Client: The target is an ABM domain-containing protein from an unclassified Arthrobacter: MFARVSTYQPGPDSSGAPTDDTVSRVLQLPGCLGIYYLLGKDSKSLSITLWEDEAALAGSQEAAAKIRTETSAEQHMQILGVEEFEVLTRQLKD

My starting binder is an antibody Fv: VH: QVQLQQPGAELVRPGASVKLSCKASGYDFDKFFMNWFKQRPDQGLEWIGRIYPLVGATHYNQKFKDKAILTVDRSSSTAYMQLSSLTSEDSAVYYCTRLGFGLRPEDTSAYWGQGTSVTVSS VL: DVVMTQTPLSLPVSLGDQASISCRSSQTLQDSNGNTYLHWYLQKPGQSPKLLIYKASNRASGVPDRFSGSGSGTDFTLKISRVEAEDLGVYFCSQSHEFPMTFGGGTKLEIK

This is the structural model for those sequences.
């Protein structure tokens, strides 16, 4: 399992939340297992997308970047960085 | 539909504090920034700051960092702004606003409260 | 802070006239994505501001097509092709490109 972590700064007029359309577009990408969207107390935000394997992560790069550019432009978000990780442990309580 | 309800007026004494309210309805209060603005007669609007209700994240205009404190009560979908050490310069109309210039119908406009007129009178 | 300068401060018109309001910013309002974060509001007496134009040229929902916004960089114009009685009030430009958000001083559109 792999993750892509994108970091953003919401602009002055940003609403602060992703649209349902943005979330649906990401979830439709091949091998996407899910998404988290986070806002910190310093007003930075993060998206964490989860991918079934390294091939799915790599194969999604172009489509994910297009979604990120379009939605950050729509919502007035500055993209601060994009990083990729292997997930060493995932455990969610039911 | 989105509504932001504010009290019409507050009369306060110099040196006191006041806590202004903004009750939200018609949307998920937790998931959108709430902004506050000050307007004095014959002056443009001034942005005070914003708060993200779900986590309490704030961003203040440097000019107001020692004047205003933004808080929320999530259970009542109400945003608050406390103004301290009031002077005549604080006499103004104060607005709460949900901003967002999105491409969806629910995000097509800025939503403004009707404003609270604060009068600081000795 | 980004300074927003509006001209004129007062614009007397007759109903049916064209009106033109200018706004200048102290720095560019265009981001790296090509968006221009310049907006126009109308405030009628005793009311809150209402959004007319966002991102320089886009009409907000329900705004008549007699309102148009134009400009780029630091120079912006709001035009009203045929002024109606409901258009009277104070117009503000604003920028949301940089913190803090800032506003022009306003232009009062009034009947001669």
């Amino acid at each position: 399992m792999f993750a892509r972590v994108s970091t953003y700064q919401p602009g002055p007029d940003s609403s602060g939340a992703p649209t349902d359309d943005t979330v649906s577009r990401v979830l439709q990408l091949p091998g996407c297992l899910g998404i988290y969207y986070l806002l910190g107390k310093d007003s930075k935000s993060l998206s964490i997308t989860l991918w079934e394997d390294e091939a799915a992560l790599a194969g999604s790069q172009e489509a994910a970047a297009k979604i990120r550019t379009e939605t950050s432009a729509e919502q007035h978000m500055q993209i601060l960085g994009v990083e990729e990780f292997e997930v060493l442990t995932r455990q969610l309580k039911d | 539909q989105v509504q932001l309800q504010q009290p019409g007026a507050e009369l306060v004494r110099p040196g006191a504090s006041v806590k202004l309210s903004c009750k939200a309805s018609g949307y998920d209060f937790d998931k959108f920034f709430m902004n506050w603005f000050k307007q004095r007669p014959d002056q443009g609007l001034e942005w005070i700051g914003r708060i993200y209700p779900l986590v309490g994240a704030t961003h203040y205009n440097q000019k107001f960092k020692d004047k205003a404190i933004l808080t929320v009560d999530r259970s009542s979908s109400t945003a608050y702004m406390q103004l301290s050490s009031l002077t005549s310069e604080d006499s103004a109309v104060y607005y709460c606003t949900r901003l967002g210039f999105g491409l969806r119908p629910e995000d097509t406009s800025a939503y403004w409260g009707q404003g609270t007129s604060v009068t600081v009178s000795s | 802070d980004v300074v927003m300068t509006q001209t004129p401060l007062s614009l007397p018109v007759s109903l049916g006239d064209q009106a033109s309001i200018s706004c200048r910013s102290s720095q560019t309002l265009q981001d790296s994505n090509g968006n221009t974060y310049l907006h126009w509001y109308l405030q009628k007496p005793g009311q809150s501001p209402k959004l007319l134009i966002y991102k320089a040229s886009n009409r907000a929902s329900g705004v008549p097509d007699r309102f148009s916004g134009s400009g780029s960089g630091t120079d912006f114009t709001l035009k009203i092709s045929r002024v109606e009685a409901e258009d009277l009030g104070v117009y503000f430009c604003s920028q949301s490109h940089e913190f803090p958000m800032t506003f022009g001083g306003g232009t009062k559109l009034e009947i001669k």

Where does it sit?

Consultant: On a site comprising the Pro10 to Ala17 stretch, a strand and turn from Leu39 to Ser43, and a helix end from Ala73 to His76. Unprefixed residues are the target's, while H: and L: mark the antibody's heavy and light chains, each numbered sequentially. All structures and binding effects here are computed, not measured.

Client: H:Gly100, in CDR-H3, grazes Asp13 and Ser15. What happens to affinity with H:glycine 100 to isoleucine?

Consultant: Predicted affinity holds steady. Isoleucine packs against Ser15, but H:Phe33 loses its backbone hydrogen bond there, perhaps cancelling the gain. We keep the starting sequence as the working design.

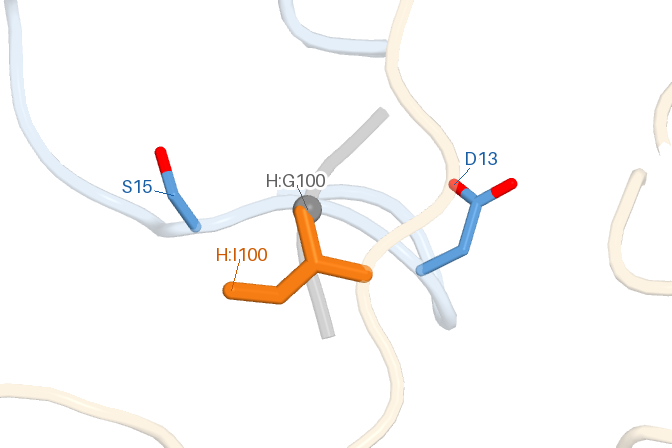
H:glycine 100 to isoleucine near Asp13 and Ser15, with the old side chain gray, the new orange and target residues blue. Here and below, any dashes link polar atoms that lie close in one sampled model; the text counts only contacts that most of the models share.

Client: In CDR-L3, L:Ser96 hydrogen-bonds to Asp13 and His76, and L:Phe99 lies against Gly11 and Pro12. Is L:serine 96 to threonine with L:phenylalanine 99 to leucine a downgrade?

Consultant: Yes, a predicted downgrade. Threonine keeps Asp13 but loses the His76 bond, and the smaller leucine reaches only Pro12. Either loss could be responsible.

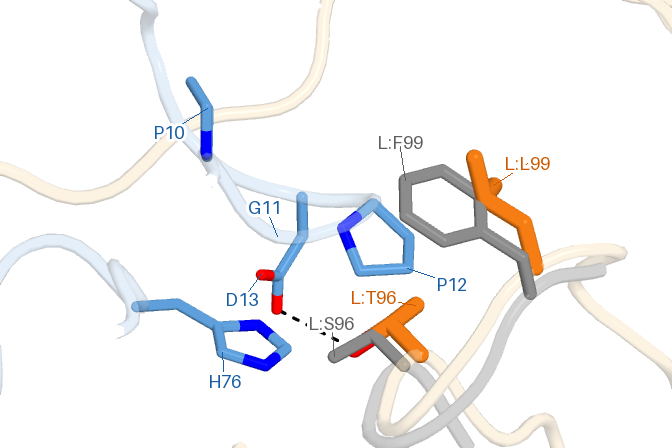
L:serine 96 to threonine and L:phenylalanine 99 to leucine, with Pro10 to Asp13 and His76.

Client: H:Phe33 covers Pro10, Ser15, Gly16 and Leu39, while H:Leu99 touches Asp13. Does H:phenylalanine 33 to methionine with H:leucine 99 to aspartate compromise recognition?

Consultant: No, modelled recognition is about the same, so neither is kept. Methionine touches Ser14 and Ser15, and aspartate makes no steady contact. New H:Arg50 contacts with Pro12 and Ser14 may compensate.

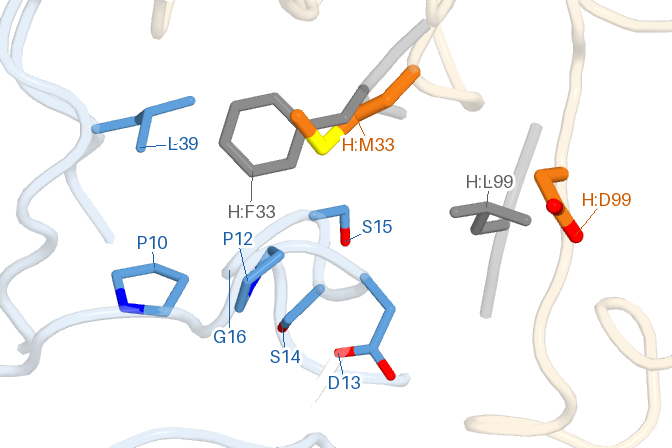
H:phenylalanine 33 to methionine and H:leucine 99 to aspartate, with Pro10, Pro12 to Gly16 and Leu39.

Client: H:Phe101 rests on Asp13, and L:Phe99 on Gly11 and Pro12. Tighter or looser after H:phenylalanine 101 to valine with L:phenylalanine 99 to leucine?

Consultant: Looser, as predicted for this pair. Valine touches Gln75 instead of Asp13, and leucine again misses Gly11. Both variants with L:Leu99 fare worse, suggesting a ring is useful there, though neither isolates it.

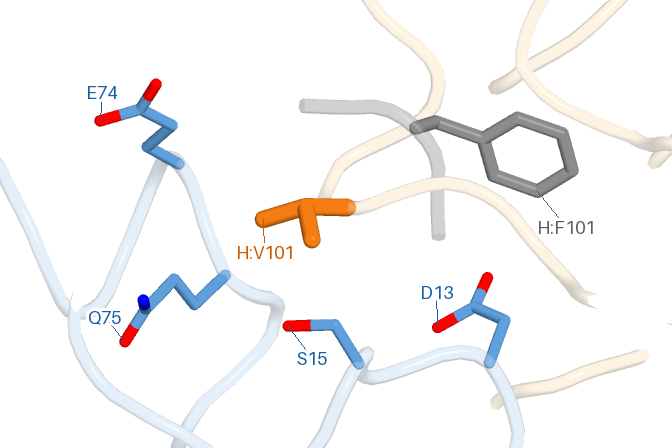
H:phenylalanine 101 to valine, with Asp13, Ser15, Glu74 and Gln75.

Client: L:Glu98 only brushes Pro12. How does affinity respond to L:glutamate 98 to valine?

Consultant: Computed affinity stays level, and glutamate remains. Valine is just as marginal to Pro12, so this side chain probably contributes little.

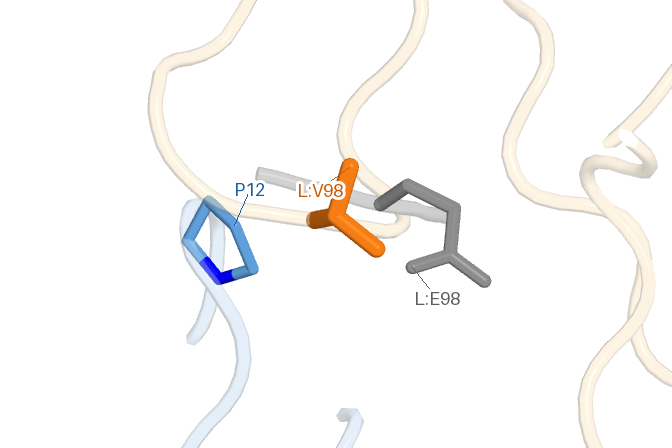
L:glutamate 98 to valine beside Pro12.

Client: H:Phe32, in CDR-H1, leans on Ser15. Should H:phenylalanine 32 to glutamine count as a downgrade?

Consultant: No, the prediction is essentially a lateral move, and we leave it. Glutamine scarcely reaches Ser15, but H:Leu103 picks up that contact, so the ring seems dispensable.

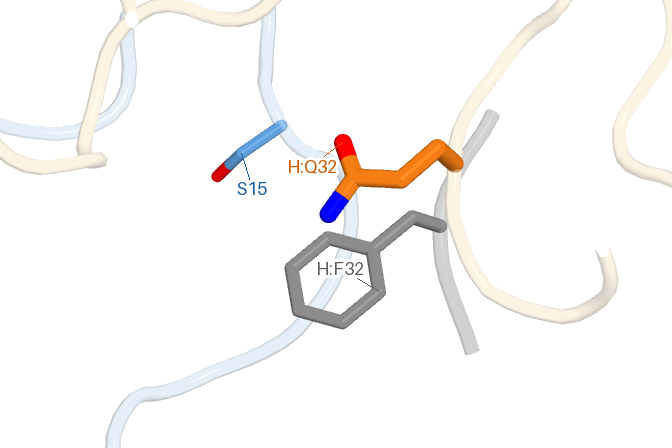
H:phenylalanine 32 to glutamine beside Ser15.

Client: Back at H:Gly100, which skims Asp13 and Ser15, does H:glycine 100 to phenylalanine hurt recognition?

Consultant: No, predicted recognition improves, and this becomes the working design. The ring lies against Ser14 and Ser15, plausibly filling space that isoleucine covers less well. CDR-H2 also gains hydrogen bonds to Asp42 and Ser43.

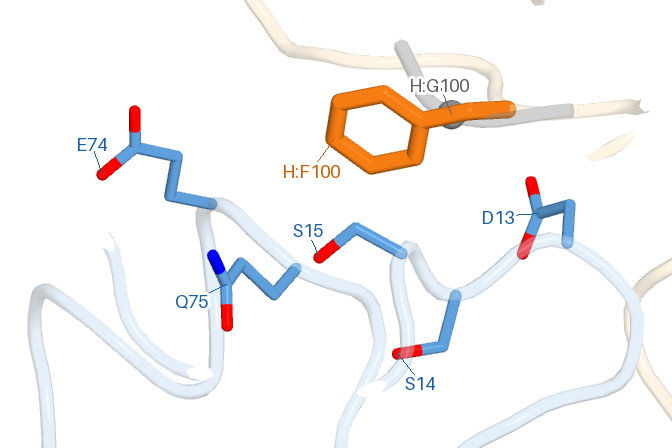
H:glycine 100 to phenylalanine, with Asp13 to Ser15, Glu74 and Gln75.

Client: Now H:Phe32 barely reaches Ser15, and H:Phe100 covers Ser14 and Ser15. Tighter or looser with H:phenylalanine 32 to isoleucine and H:phenylalanine 100 to isoleucine?

Consultant: Modelled binding is looser. H:Ile32 has no steady contact, and H:Ile100 retains only Ser15. Since isoleucine at 100 earlier only matches glycine, losing that ring is the likelier cause.

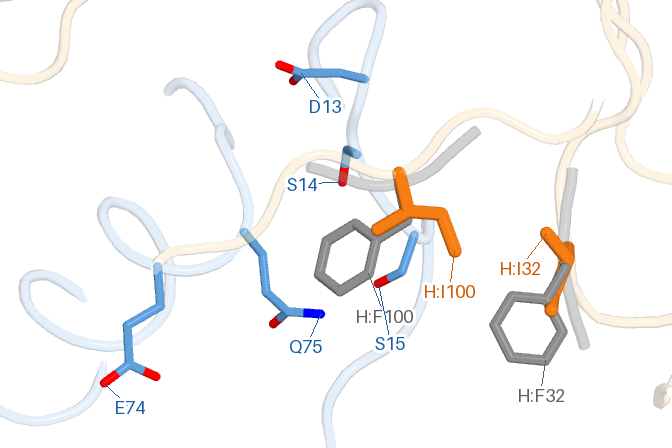
H:phenylalanines 32 and 100 to isoleucine, with Asp13 to Ser15, Glu74 and Gln75.

Client: H:Gly102 has no lasting target contact, while L:Asn33 in CDR-L1 touches Ala73. What do H:glycine 102 to alanine and L:asparagine 33 to aspartate do to affinity?

Consultant: Predicted affinity falls. Neither new residue holds a contact, and H:Leu103 leaves Glu74. Aspartate may be repelled by that glutamate, or alanine may restrict the loop's shape.

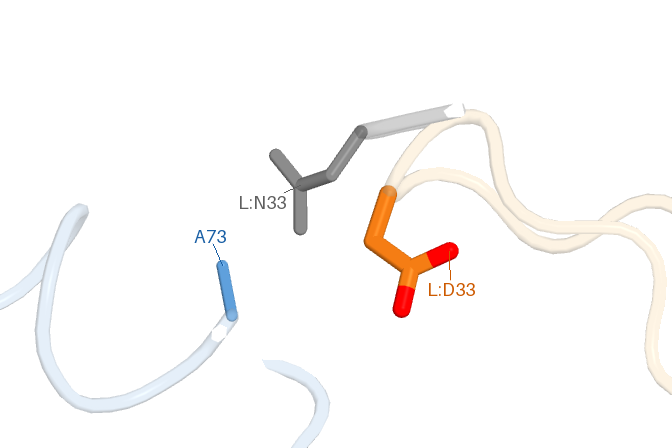
L:asparagine 33 to aspartate near Ala73.

Client: H:Phe33 and H:Tyr52 both contact Gly16 and Leu39, and the former also Ser15. Is H:phenylalanine 33 to tyrosine with H:tyrosine 52 to lysine a step down?

Consultant: Yes, a large one in the prediction. Lysine bonds to the Gly16 backbone, but H:Tyr33 loses Leu39, and CDR-H2 loses hydrogen bonds to Asp42 and Ser43. More polar groups may sit poorly around the hydrophobic Leu39.

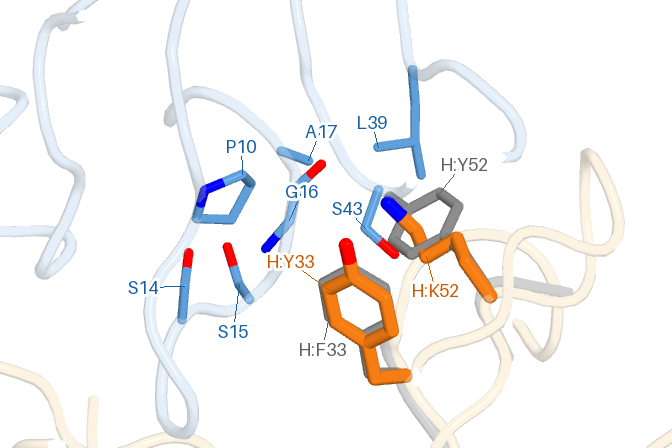
H:phenylalanine 33 to tyrosine and H:tyrosine 52 to lysine, with Pro10, Ser14 to Ala17, Leu39 and Ser43.

Client: H:Phe100 sits on Ser14 and Ser15, and H:Asp107 has no steady contact. Does recognition suffer from H:phenylalanine 100 to histidine with H:aspartate 107 to histidine?

Consultant: No, computed recognition improves, and both changes enter the working design. H:His100 hydrogen-bonds to the backbones of Asp13 and Glu74, bridging loop and helix, while H:His107 bonds to Glu74. A polar ring and one less negative charge could both suit this acidic patch.

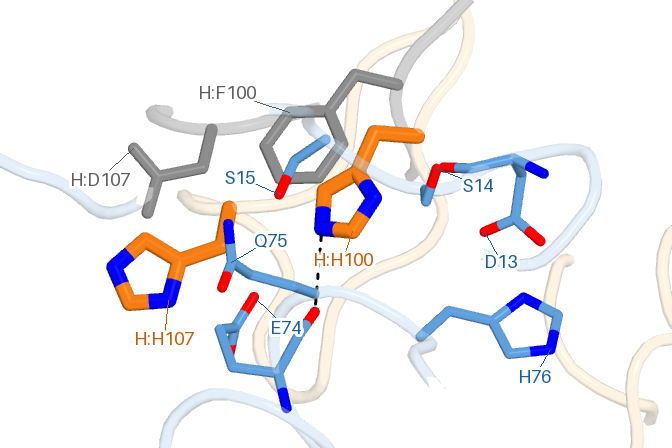
H:phenylalanine 100 and H:aspartate 107 to histidine, with Asp13 to Ser15 and Glu74 to His76.

Client: H:Leu99 now just grazes Asp13 and Ser14. Tighter or looser after H:leucine 99 to tryptophan?

Consultant: Much looser, by prediction. Tryptophan hardly touches Pro12 and Ser14, while H:His100 loses its Asp13 bond and H:Arg50 its Ser14 bond. The bulk probably displaces useful neighbours.

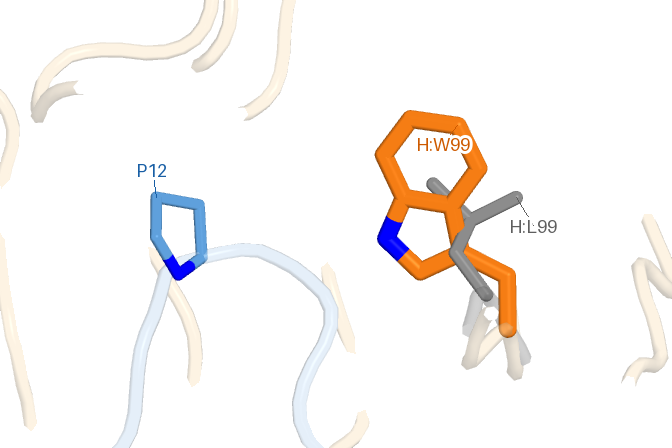
H:leucine 99 to tryptophan near Pro12.

Client: H:His59 touches Asp42 and bonds to Ser43, and L:Tyr37 contacts Asp13 and His76. Where does affinity go with H:histidine 59 to glycine and L:tyrosine 37 to lysine?

Consultant: Predicted affinity falls sharply. Glycine makes no steady contact, neighbouring bonds to Asp42 and Ser43 vanish, and lysine keeps only His76 despite a charge that might suit Asp13. Either change could account for it.

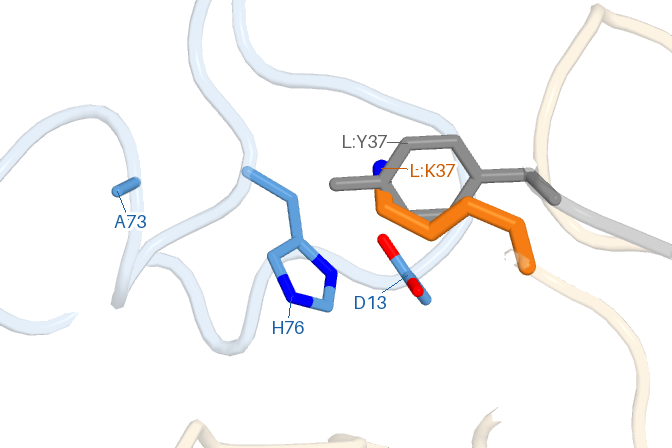
L:tyrosine 37 to lysine, with Asp13, Ala73 and His76.

Client: H:His107 bonds to Glu74, and L:Phe99 covers Gly11 and Pro12. Would H:histidine 107 to asparagine with L:phenylalanine 99 to tyrosine be a downgrade?

Consultant: No, a predicted upgrade, and both join the working design. Asparagine preserves the Glu74 bond, while tyrosine keeps the ring's packing and adds hydrogen bonds to the Pro10 and Gly11 backbones. The hydroxyl is a plausible cause, though the changes come together.

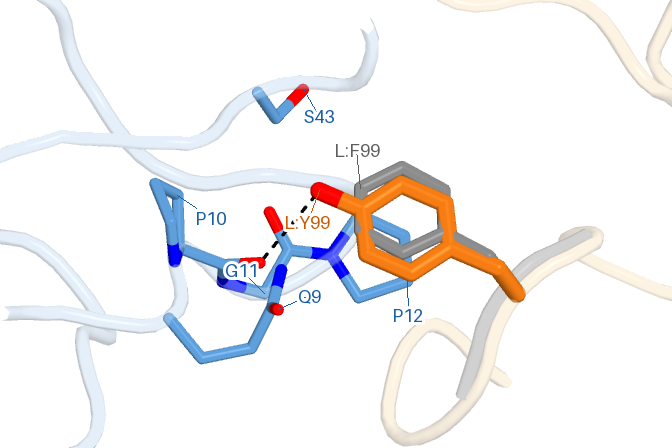
L:phenylalanine 99 to tyrosine, with Gln9 to Pro12 and Ser43.

Client: L:Met101 nestles against Pro12. Does L:methionine 101 to tryptophan compromise recognition?

Consultant: Yes, severely, in the model. Tryptophan touches both Pro12 and Asp13, yet H:Arg50 loses its bond to the Ser14 backbone. The contacts hardly explain so large a drop, though crowding might.

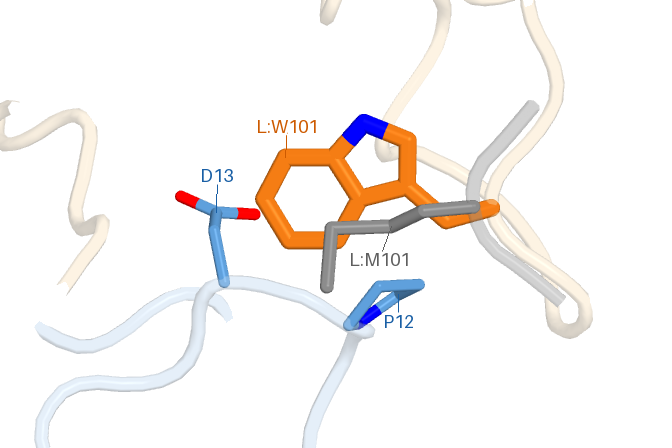
L:methionine 101 to tryptophan, with Pro12 and Asp13.

Client: H:Asn35 makes glancing contact with Pro12. Tighter or looser with H:asparagine 35 to tryptophan?

Consultant: Predicted binding is far looser. Tryptophan bonds to the Pro12 backbone and presses on Pro12 and Asp13, but H:Arg50 loses its bonds to Pro12 and Ser14. The new contacts seem to displace better ones.

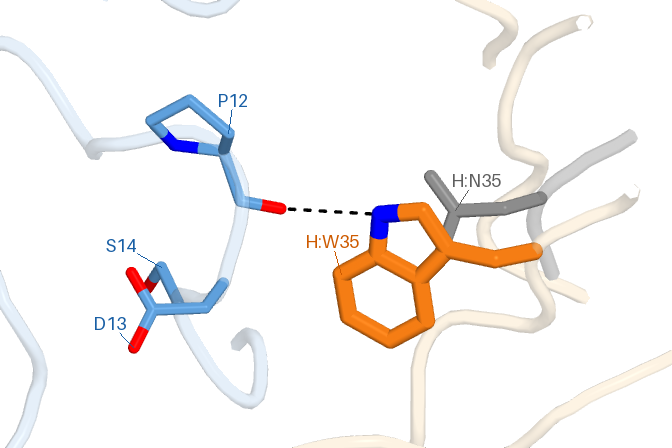
H:asparagine 35 to tryptophan, with Pro12 to Ser14.

Client: H:Leu99 lightly touches Asp13. What happens to affinity with H:leucine 99 to isoleucine?

Consultant: Modelled affinity holds steady, so leucine stays. Isoleucine makes the same faint contact and, being equally sized, presumably leaves its neighbours undisturbed.

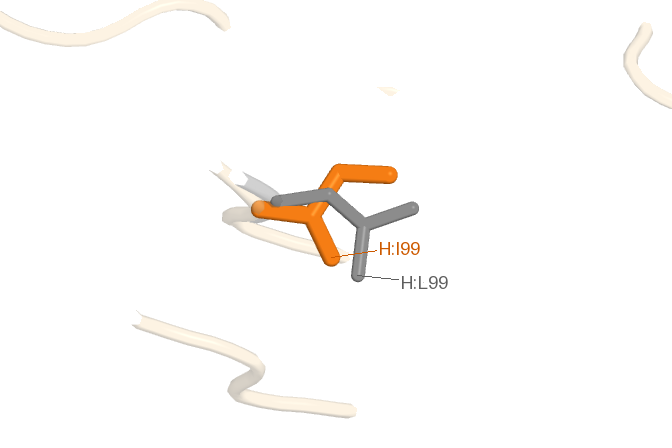
H:leucine 99 to isoleucine, with no target residue close enough to draw.

Client: H:His100 bonds to the backbones of Asp13, Ser15 and Glu74, and packs against Ser14, Ser15 and Gln75. Is H:histidine 100 to threonine a downgrade?

Consultant: Yes, a computed downgrade. Threonine only touches Ser15, and H:Phe101 loses its backbone bond to Asp13. Polarity alone appears insufficient without the reach to span loop and helix.

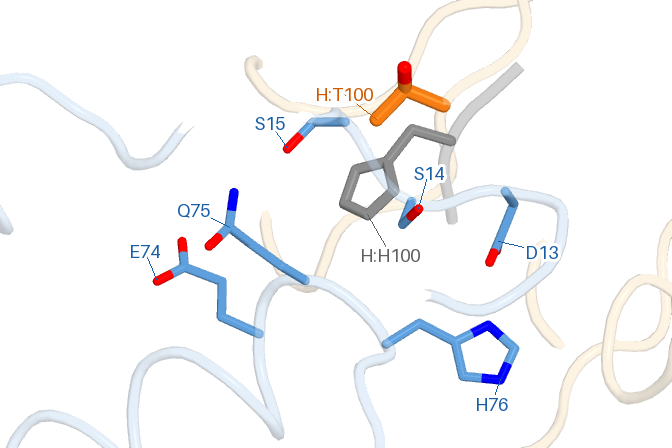
H:histidine 100 to threonine, with Asp13 to Ser15 and Glu74 to His76.

Client: Which design comes out best?

Consultant: The one carrying H:His100, H:Asn107 and L:Tyr99, predicted to bind far better than the start, with a confidently modelled interface: VH: QVQLQQPGAELVRPGASVKLSCKASGYDFDKFFMNWFKQRPDQGLEWIGRIYPLVGATHYNQKFKDKAILTVDRSSSTAYMQLSSLTSEDSAVYYCTRLHFGLRPENTSAYWGQGTSVTVSS VL: DVVMTQTPLSLPVSLGDQASISCRSSQTLQDSNGNTYLHWYLQKPGQSPKLLIYKASNRASGVPDRFSGSGSGTDFTLKISRVEAEDLGVYFCSQSHEYPMTFGGGTKLEIK

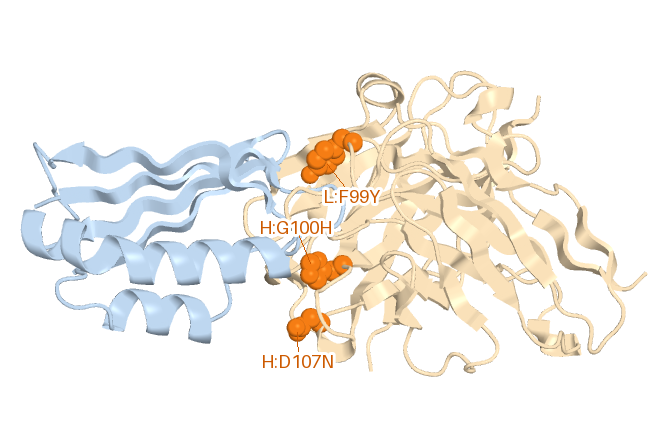
The final complex, with the target pale blue, the binder pale orange and changed side chains as orange spheres.

Client: So what does this target want?

Consultant: The predictions favor hydrogen bonds to the exposed backbone from Pro10 to Ser15, supplied by L:Tyr99, H:Arg50 and a polar ring at H:100 that also reaches Glu74. They favor a hydrogen-bond donor at H:107 facing Glu74, with H:Phe101, L:Tyr37 and L:Ser96 around Asp13. On the other flank, H:Phe33 and H:Tyr52 cover Gly16 and Leu39, while H:His59 holds Asp42 and Ser43, though evidence for these comes from paired changes. H:32 and L:98 appear more tolerant.

They disfavor smaller side chains at H:100 and probably L:99, and possibly added negative charge near Glu74. Above all, avoid tryptophan at H:35, H:99 and L:101, where modest side chains seem to leave room for the hydrogen bonds around the Pro12 loop.